How do you get a small protein to settle on a surface where oily and charged side chains sit side by side? Covering a hydrophobic patch is usually rewarding, but stripping water from a neighbouring charge is costly unless that charge finds a partner. That is the problem posed by a mostly helical site on our target, an HD domain-containing protein from metagenomes.

Target sequence: MTEFDDNWITTHTGKKFHYLDPQPDEIDIVDIAHHLSYLCRFTGAVSGFYSVADHSIRVAELLPPELRLAGLLHDAAEAYINDLSRPVKYTHKLQETEARIGAVIAKKFGVDFSDPRIKEADNILIATEARDLMPNMDGWAELPTPLPTKITPSPPFRIVKAAFLYRFRSYSNG

Starting minibinder, 76 residues: SPYGGLSPEGEKIVEKMLEDLKEIMGEEAKEHPEYVPIIIRRVLRLLAPQLGIDPNSEQFRRIVKQTVKLFLEDLR

Here is the predicted structure of the unmutated complex.
């Protein structure tokens, strides 16, 4: 019996996604946009719903044009395994699974997630989101200066999903 | 100009945007037309530098209103 035949999940567009051995044809940007628009950041500890898709759009907006697609997709693996806290990922050895999914996403869409400016933009957004949406930052590691603009909870998921898909098309084709 | 003063190049950019949005969200927009102004405003804000428009201006607000009207008419 093969482990891969029993290790799949159903995506929004109806695909079987094999998370232990993902294939490029199992990945669909509509699934990514849909799933990320439903996922709340910070495991829902925020003062109002704030999606991974909304976060991803904002990260892309901080980046130069050549990095915007990579910034938009930097958390796309979470569409398939959720937005898990770092300790949960370490305790359950999910880092390898996340990396494998991310590599297939990167190959499919022709992006490279390794540029340090992507992480820098992500950290600026984390600082801003924590200031505006989290109850406190007690015990948090040092973060960069947050953006001057306030982040409010996300609009309904259909709005964010449409914005995400539009940005994907815009950044993919030029 | 149907958009109230866009250059011919700006009109092409907005027309491409509307074509893309119809493909991305046309069915949702028919069911939930109340979201259309919000989405179009957010997307036009992204395009404002290419259009040469200040997104905080009255001109921008007029273009949003006209673009929403055209999008909803095209869905019928």
């Amino acid at each position: 019996m093969t482990e891969f035949d029993d290790n799949w999940i159903t995506t929004h567009t109806g695909k079987k996604f094999h998370y232990l051995d993902p294939q490029p044809d199992e990945i669909d940007i509509v699934d990514i946009a849909h799933h990320l628009s439903y996922l709340c950041r910070f495991t829902g500890a925020v003062s109002g719903f704030y999606s991974v898709a909304d976060h991803s759009i904002r990260v892309a907006e901080l980046l130069p044009p050549e990095l915007r697609l990579a910034g938009l997709l930097h958390d796309a693996a979470e569409a398939y395994i959720n937005d898990l806290s770092r300790p949960v990922k370490y305790t359950h050895k999910l880092q390898e699974t996340e990396a494998r999914i991310g590599a297939v996403i990167a190959k499919k869409f022709g992006v490279d997630f390794s540029d340090p400016r992507i992480k820098e933009a992500d950290n600026i957004l984390i600082a801003t989101e924590a200031r505006d949406l989290m109850p406190n930052m007690d015990g948090w590691a040092e973060l960069p200066t947050p953006l001057p603009t306030k982040i409010t909870p996300s609009p309904p998921f259909r709005i964010v999903k449409a914005a995400f898909l539009y940005r994907f098309r815009s950044y993919s084709n030029g | 100009s149907p958009y109230g003063g866009l250059s011919p190049e700006g009109e092409k950019i907005v027309e491409k945007m509307l074509e893309d949005l119809k493909e991305i969200m046309g069915e949702e927009a028919k069911e939930h037309p109340e979201y259309v102004p919000i989405i179009i405003r957010r997307v036009l804000r992204l395009l404002a530098p290419q259009l040469g428009i200040d997104p905080n201006s009255e001109q921008f607000r007029r273009i949003v209103k006209q673009t929403v009207k055209l999008f909803l008419e095209d869905l019928r």

Every structure and binding outcome here is a computer prediction, with nothing measured at the bench. In each round, a script edits the parent sequence, meaning the best design so far, and only an improvement replaces it.

## Round 1: E58P

Q: The starting design has no reliable placement on the target, so E58, in binder helix 3, has no contacts to report. Would E58P strengthen the grip?

A: Yes, it strengthens predicted binding, and E58P joins the parent sequence. The proline makes no lasting contact with the target, so any benefit is probably indirect, perhaps from restricting the binder's backbone.

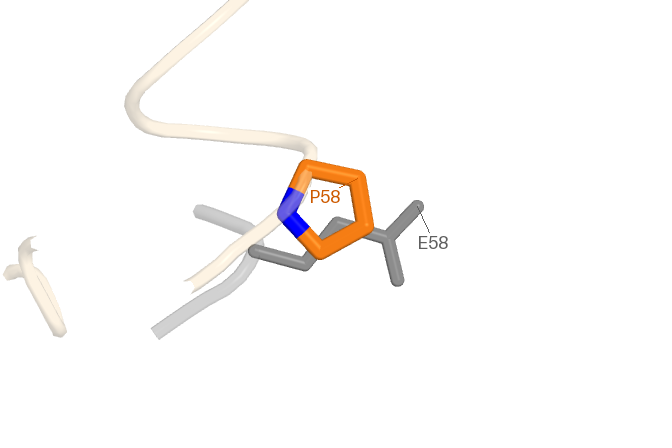
E58P, with the old side chain gray and the new one orange; target residues, blue in close-ups, are too distant to appear here. Each close-up shows one of several predicted models, with close polar atoms joined by dashes; the description keeps to bonds found in a majority of the models.

## Round 2: E28L and I39K

Q: Binder E28 forms a salt bridge with target K161, while binder I39 rests against target I159 and A162. Does the E28L, I39K variant retain, exceed or fall short of the parent's binding?

A: It is predicted to fall short, and it has no dependable bound position. Removing a charge pair or pushing lysine against a hydrophobic patch could each be responsible.

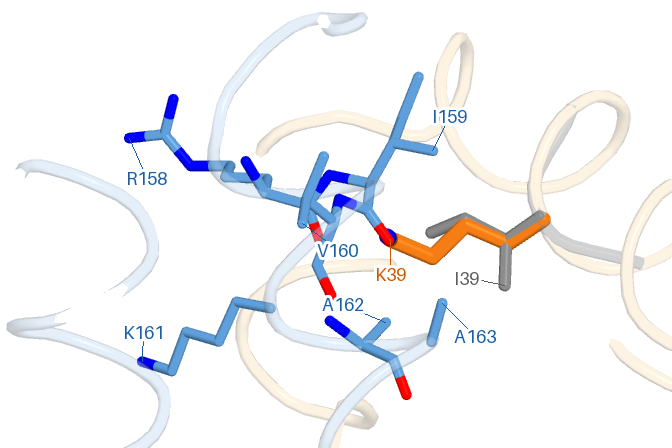
I39K, laid onto the earlier design's pose, with target R158, I159, V160, K161, A162 and A163.

## Round 3: D20E and E23L

Q: Binder D20 and E23 both form salt bridges with target R169, and D20 also lies against target Y166. How do D20E and E23L affect the bound state?

A: The modelled bound state is strongly destabilised, with no clear placement left. Leucine removes one negative charge and glutamate moves the other outward, so together they probably spoil the pairing with target R169.

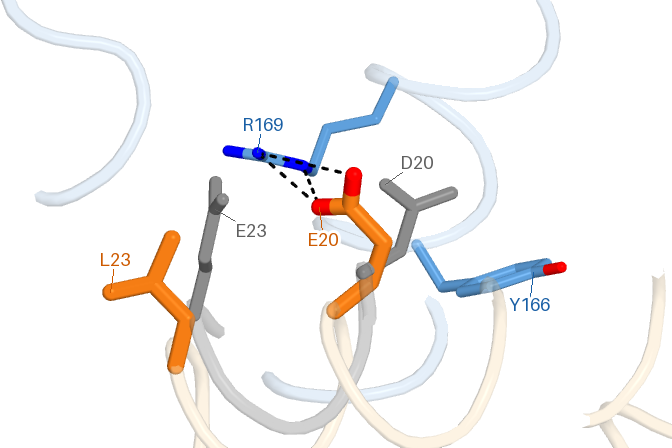
D20E and E23L beside target Y166 and R169.

## Round 4: L70I

Q: L70, in binder helix 3, has no consistent contact with the target. What's the verdict on L70I?

A: Neutral. Predicted binding is about the same, and the parent stays. Isoleucine makes no steady contact either, which may be why the swap matters so little.

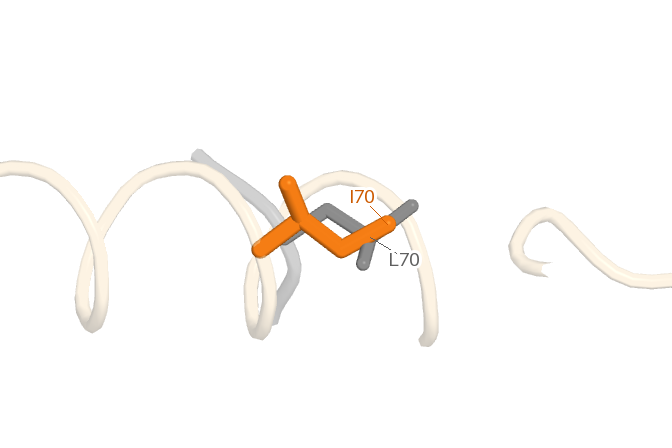
L70I, with no target residue near enough to draw.

## Round 5: L21I

Q: L21, in binder helix 1, leans on the ring of target Y166. Would L21I tighten the binder's hold?

A: No, it weakens the predicted hold, and the binder's position becomes uncertain. Isoleucine is the same size as leucine but branches nearer the backbone, which may suit both the helix and the neighbouring ring less well.

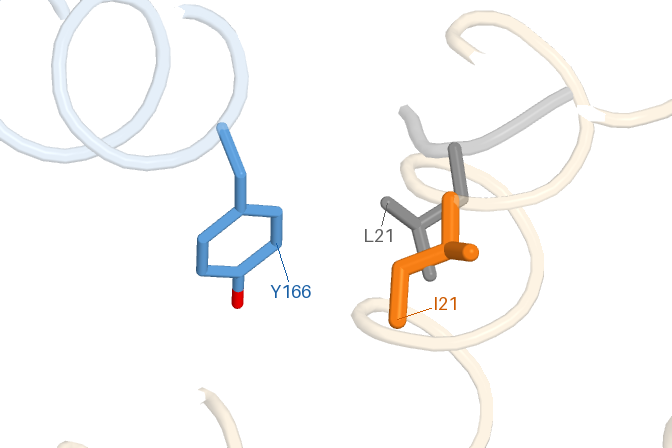
L21I next to target Y166.

## Round 6: K16F and L47I

Q: K16, in binder helix 1, has no steady target partner, and L47, in helix 2, only grazes target Y166. Does the K16F, L47I variant match, beat or trail the parent?

A: It trails far behind in computed binding, with no convincing docked arrangement. The sparse contacts do not explain so large a loss, and neither edit can be singled out.

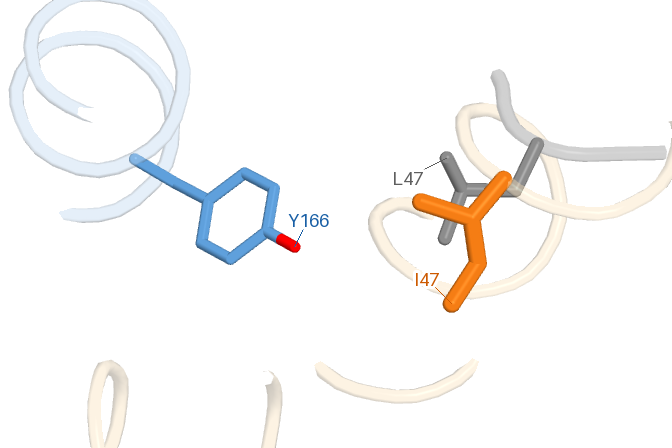
L47I near target Y166.

## Round 7: M17T

Q: M17, in binder helix 1, also sits against target Y166. How would you characterise the impact of M17T on the bound state?

A: It is destabilised in the prediction, and no reliable placement emerges. Threonine is shorter, more polar and less comfortable in a helix, so it may weaken either the packing or helix 1 itself.

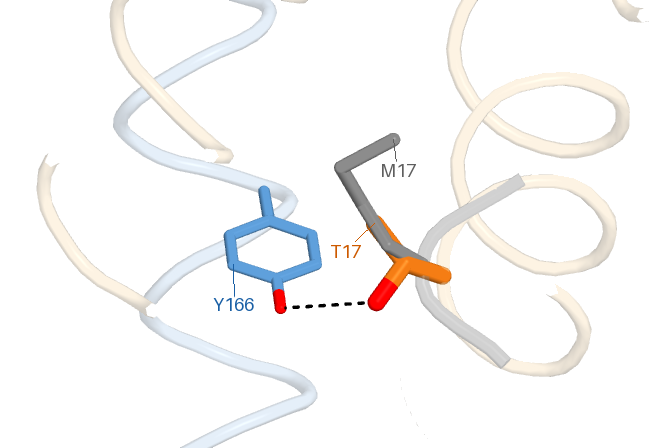
M17T alongside target Y166.

## Round 8: Y35W

Q: Y35, in binder helix 2, nestles against target P156, R158 and I159. What's the verdict on Y35W?

A: Unfavourable, with weaker predicted binding and no well-defined complex. Tryptophan is still aromatic, but its larger double ring may not fit where tyrosine does.

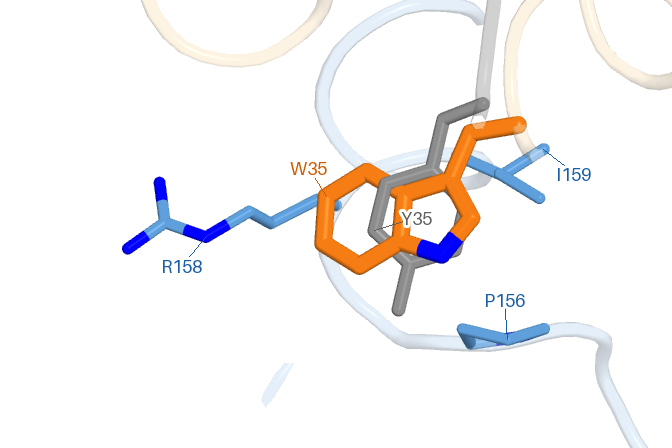
Y35W with target P156, R158 and I159.

## Round 9: I38E

Q: I38, in binder helix 2, makes a hydrophobic contact with target I159. Would I38E strengthen the grip?

A: Yes, predicted binding strengthens greatly, and I38E is carried forward alongside E58P. Surprisingly, the glutamate has no steady target contact. The binder shifts instead: its E28 and E31 gain salt bridges to target R158, and E28 also meets target A162. Binder M17 leaves target Y166, while binder H32 and Y35 leave target R158.

Giving up an oily contact may free the binder to settle where its charges pair better. An edit's main effect can lie well away from the edited residue.

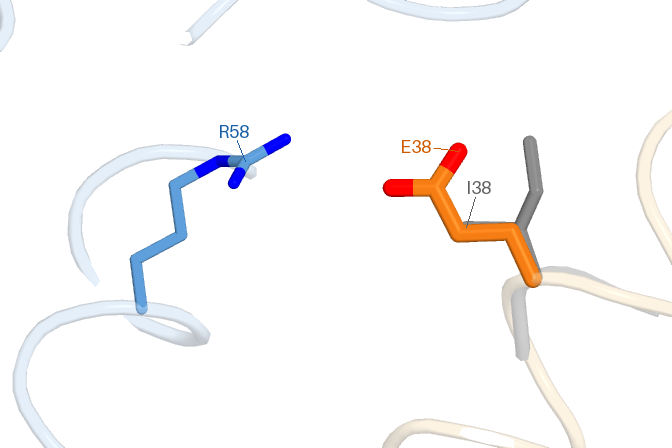
I38E near target R58, with the old binder laid onto the new pose.

## Round 10: R42T

Q: R42, in binder helix 2, touches target R58 and E61 and forms a salt bridge with the latter. It also sits near the like charges of target R58 and R167. Does R42T retain, exceed or fall short of the parent's binding?

A: It falls far short in the prediction. Threonine only brushes target I159 and A163. The binder shifts, its M25 and E28 lose target A162, and its E31 loses the bridge to target R158. Arginine's reach and pairing with target E61 appear to outweigh any nearby repulsion.

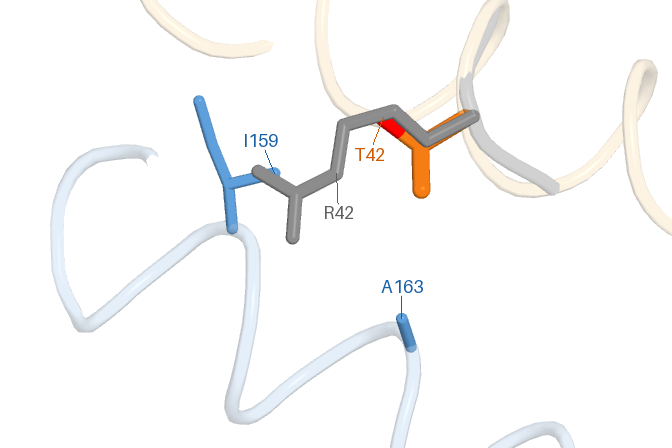
R42T with target I159 and A163, the old binder laid onto the new pose.

## Round 11: E28Y and L46W

Q: Binder E28 now pairs with target R158 and touches A162. L46, in binder helix 2, fits against target E61, R68 and Y171. What do E28Y and L46W do to the bound state?

A: The computed bound state is greatly destabilised. Tyrosine touches target R158 without a salt bridge, and tryptophan lies against target Y166, R167, S170 and Y171. The binder moves, and its E31 also loses target R158. Lost charge, added bulk or both could be to blame.

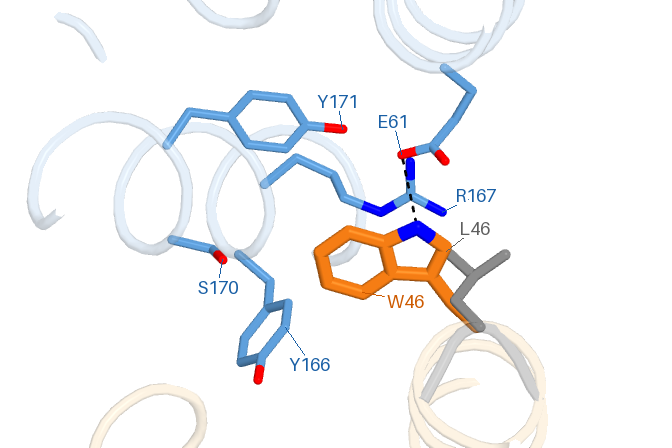
L46W with target E61, Y166, R167, S170 and Y171, the old binder laid onto the new pose.

## Round 12: L21Y and M25W

Q: In binder helix 1, L21 contacts target Y166 and M25 contacts target A162. What's the verdict on L21Y with M25W?

A: Unfavourable, with much weaker predicted binding. Both new rings reach target A162, and the tyrosine keeps target Y166. But the binder shifts, and its D20 and I24 lose their packing against that residue. The combined bulk plausibly pushes helix 1 out of its seat.

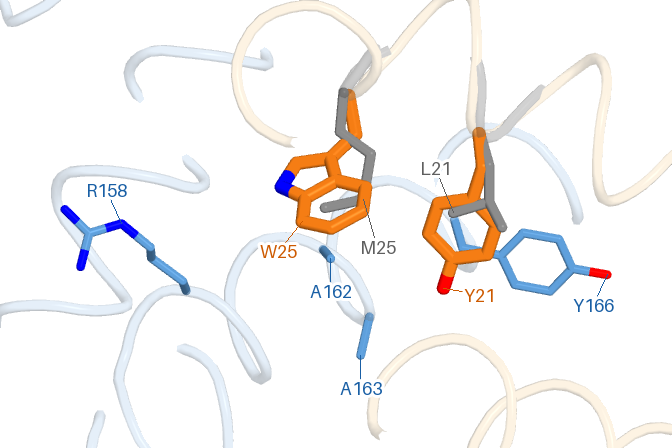
M25W and L21Y with target R158, A162, A163 and Y166, the old binder laid onto the new pose.

## Round 13: E15D and L21M

Q: E15, in binder helix 1, makes no regular target contact, while binder L21 rests on target Y166. Would E15D with L21M strengthen the grip?

A: Yes, modelled binding strengthens, and both edits enter the parent sequence. Methionine keeps the contact with target Y166, and binder I39 takes over from Y35 against target I159. A flexible, unbranched chain may adapt better to the ring, although a contribution from E15D cannot be excluded.

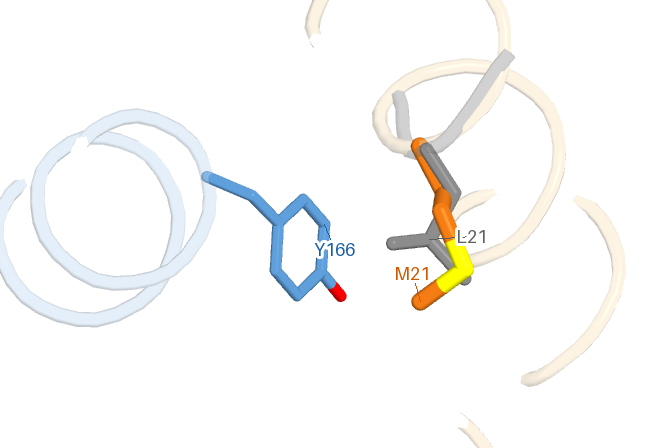
L21M beside target Y166.

## Round 14: E28L and A29G

Q: Binder E28 lies along target R158, I159 and A162, with a salt bridge to the arginine. Binder A29 just reaches target I159. Does the E28L, A29G variant match, beat or trail the parent?

A: Its predicted binding trails. Leucine touches only target R158, with no charge to offer, and glycine has no stable contact. Binder M25 and I39 also lose target I159. The missing salt bridge is a likely cost, and glycine may loosen the helix too.

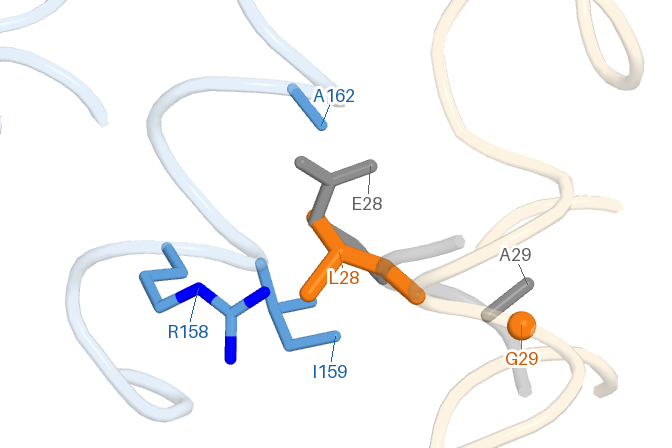
E28L and A29G with target R158, I159 and A162.

## Round 15: D20W and I24V

Q: Binder D20 touches target Y166 and pairs with R169, while binder I24 sits among target L165, Y166 and R169. How would you describe the impact of D20W and I24V on the bound state?

A: It is predicted to be severely destabilised, with no trustworthy placement. One edit trades a salt bridge for a bulky ring and the other shortens a well-packed side chain, so either could hurt.

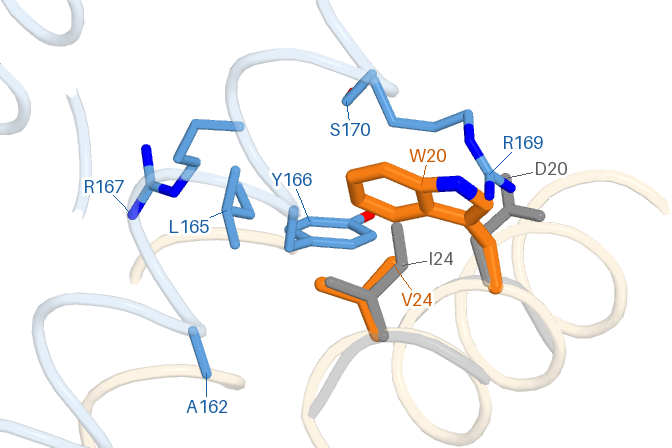
D20W and I24V, laid onto the earlier design's pose, with target A162, L165, Y166, R167, R169 and S170.

## Round 16: I24P

Q: I24 reaches target L165, Y166 and R169 from within binder helix 1. What's the verdict on I24P?

A: Unfavourable, with far weaker computed binding. Proline keeps only target Y166, and binder D20 loses its bridge to target R169. Proline cannot donate a backbone hydrogen bond, so it probably distorts the helix as well as covering less of the target.

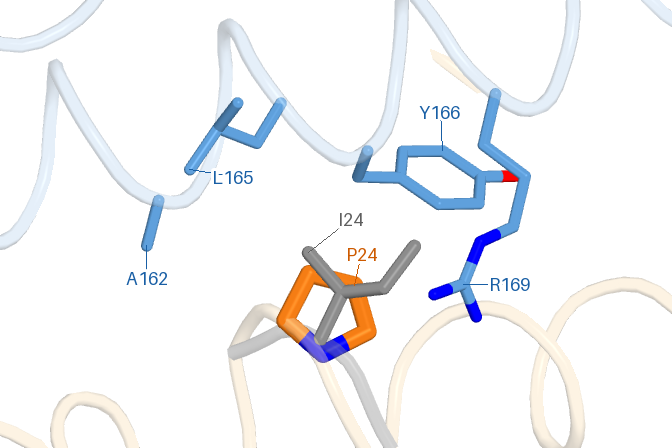
I24P with target A162, L165, Y166 and R169.

## Round 17: V43R

Q: V43, in binder helix 2, tucks against target Y166 and R167. Would V43R improve the binder's hold?

A: No, predicted binding stays roughly where it was, and the parent keeps valine. Arginine still lies against target Y166 and adds hydrogen bonds to it and to target S170. It also approaches the positive charge of target R68, which may cancel those gains.

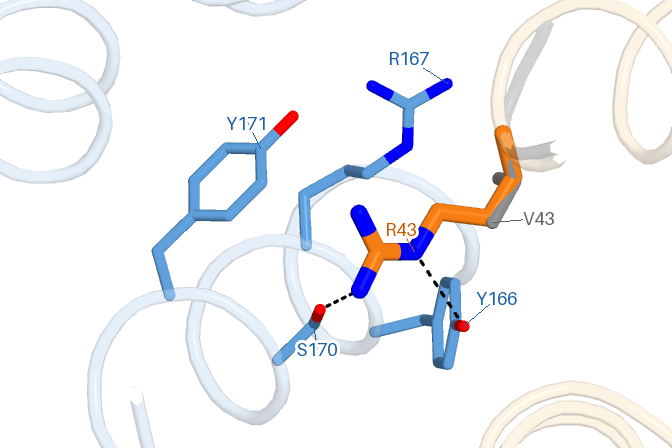
V43R with target Y166, R167, S170 and Y171.

## What this target wants

The best design carries E15D, L21M, I38E and E58P, and its predicted binding is far better than that of the start, with a confidently modelled interface.

Final sequence: SPYGGLSPEGEKIVDKMLEDMKEIMGEEAKEHPEYVPEIIRRVLRLLAPQLGIDPNSPQFRRIVKQTVKLFLEDLR

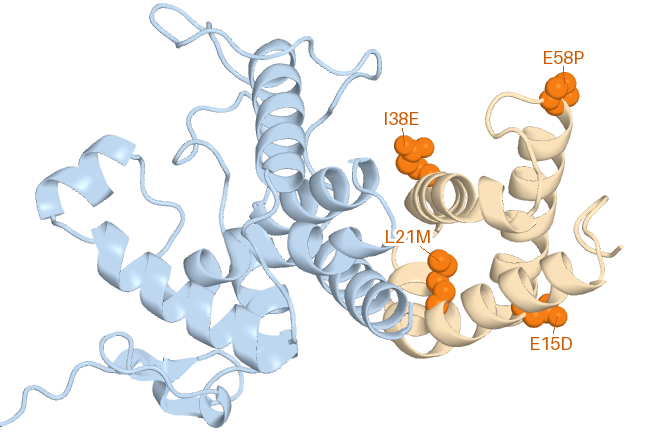
The final complex, with the target pale blue, the binder pale orange and side chains that differ from the start as orange spheres.

The predictions favour a strip of medium-sized hydrophobic side chains on binder helix 1, flanked by acids. Binder M21 and I24 cover target Y166, with I24 also reaching target L165 and R169, and binder M25 covers target I159 and A162. At one end, binder D20 and E23 pair with target R169. At the other, binder E28 and E31 pair with target R158.

The following loop and helix 2 complete the interface. Binder H32, Y35 and I39 together cover target P155, P156 and I159. Position 42 does much better with a long, positive arginine reaching target E61 than with threonine. Position 43 accepts valine or arginine against target Y166, and leucine at 46 meets target E61, R68 and Y171. Without steady contacts of their own, glutamate at binder position 38 and proline at 58 are also favoured.

The predictions argue against proline at binder position 24, threonine at 17, isoleucine at 21 and tryptophan at 35. They also discourage removing the acids that face the target's arginines, or putting large aromatic rings at binder positions 20, 21, 25, 28 and 46, though that evidence comes from paired edits.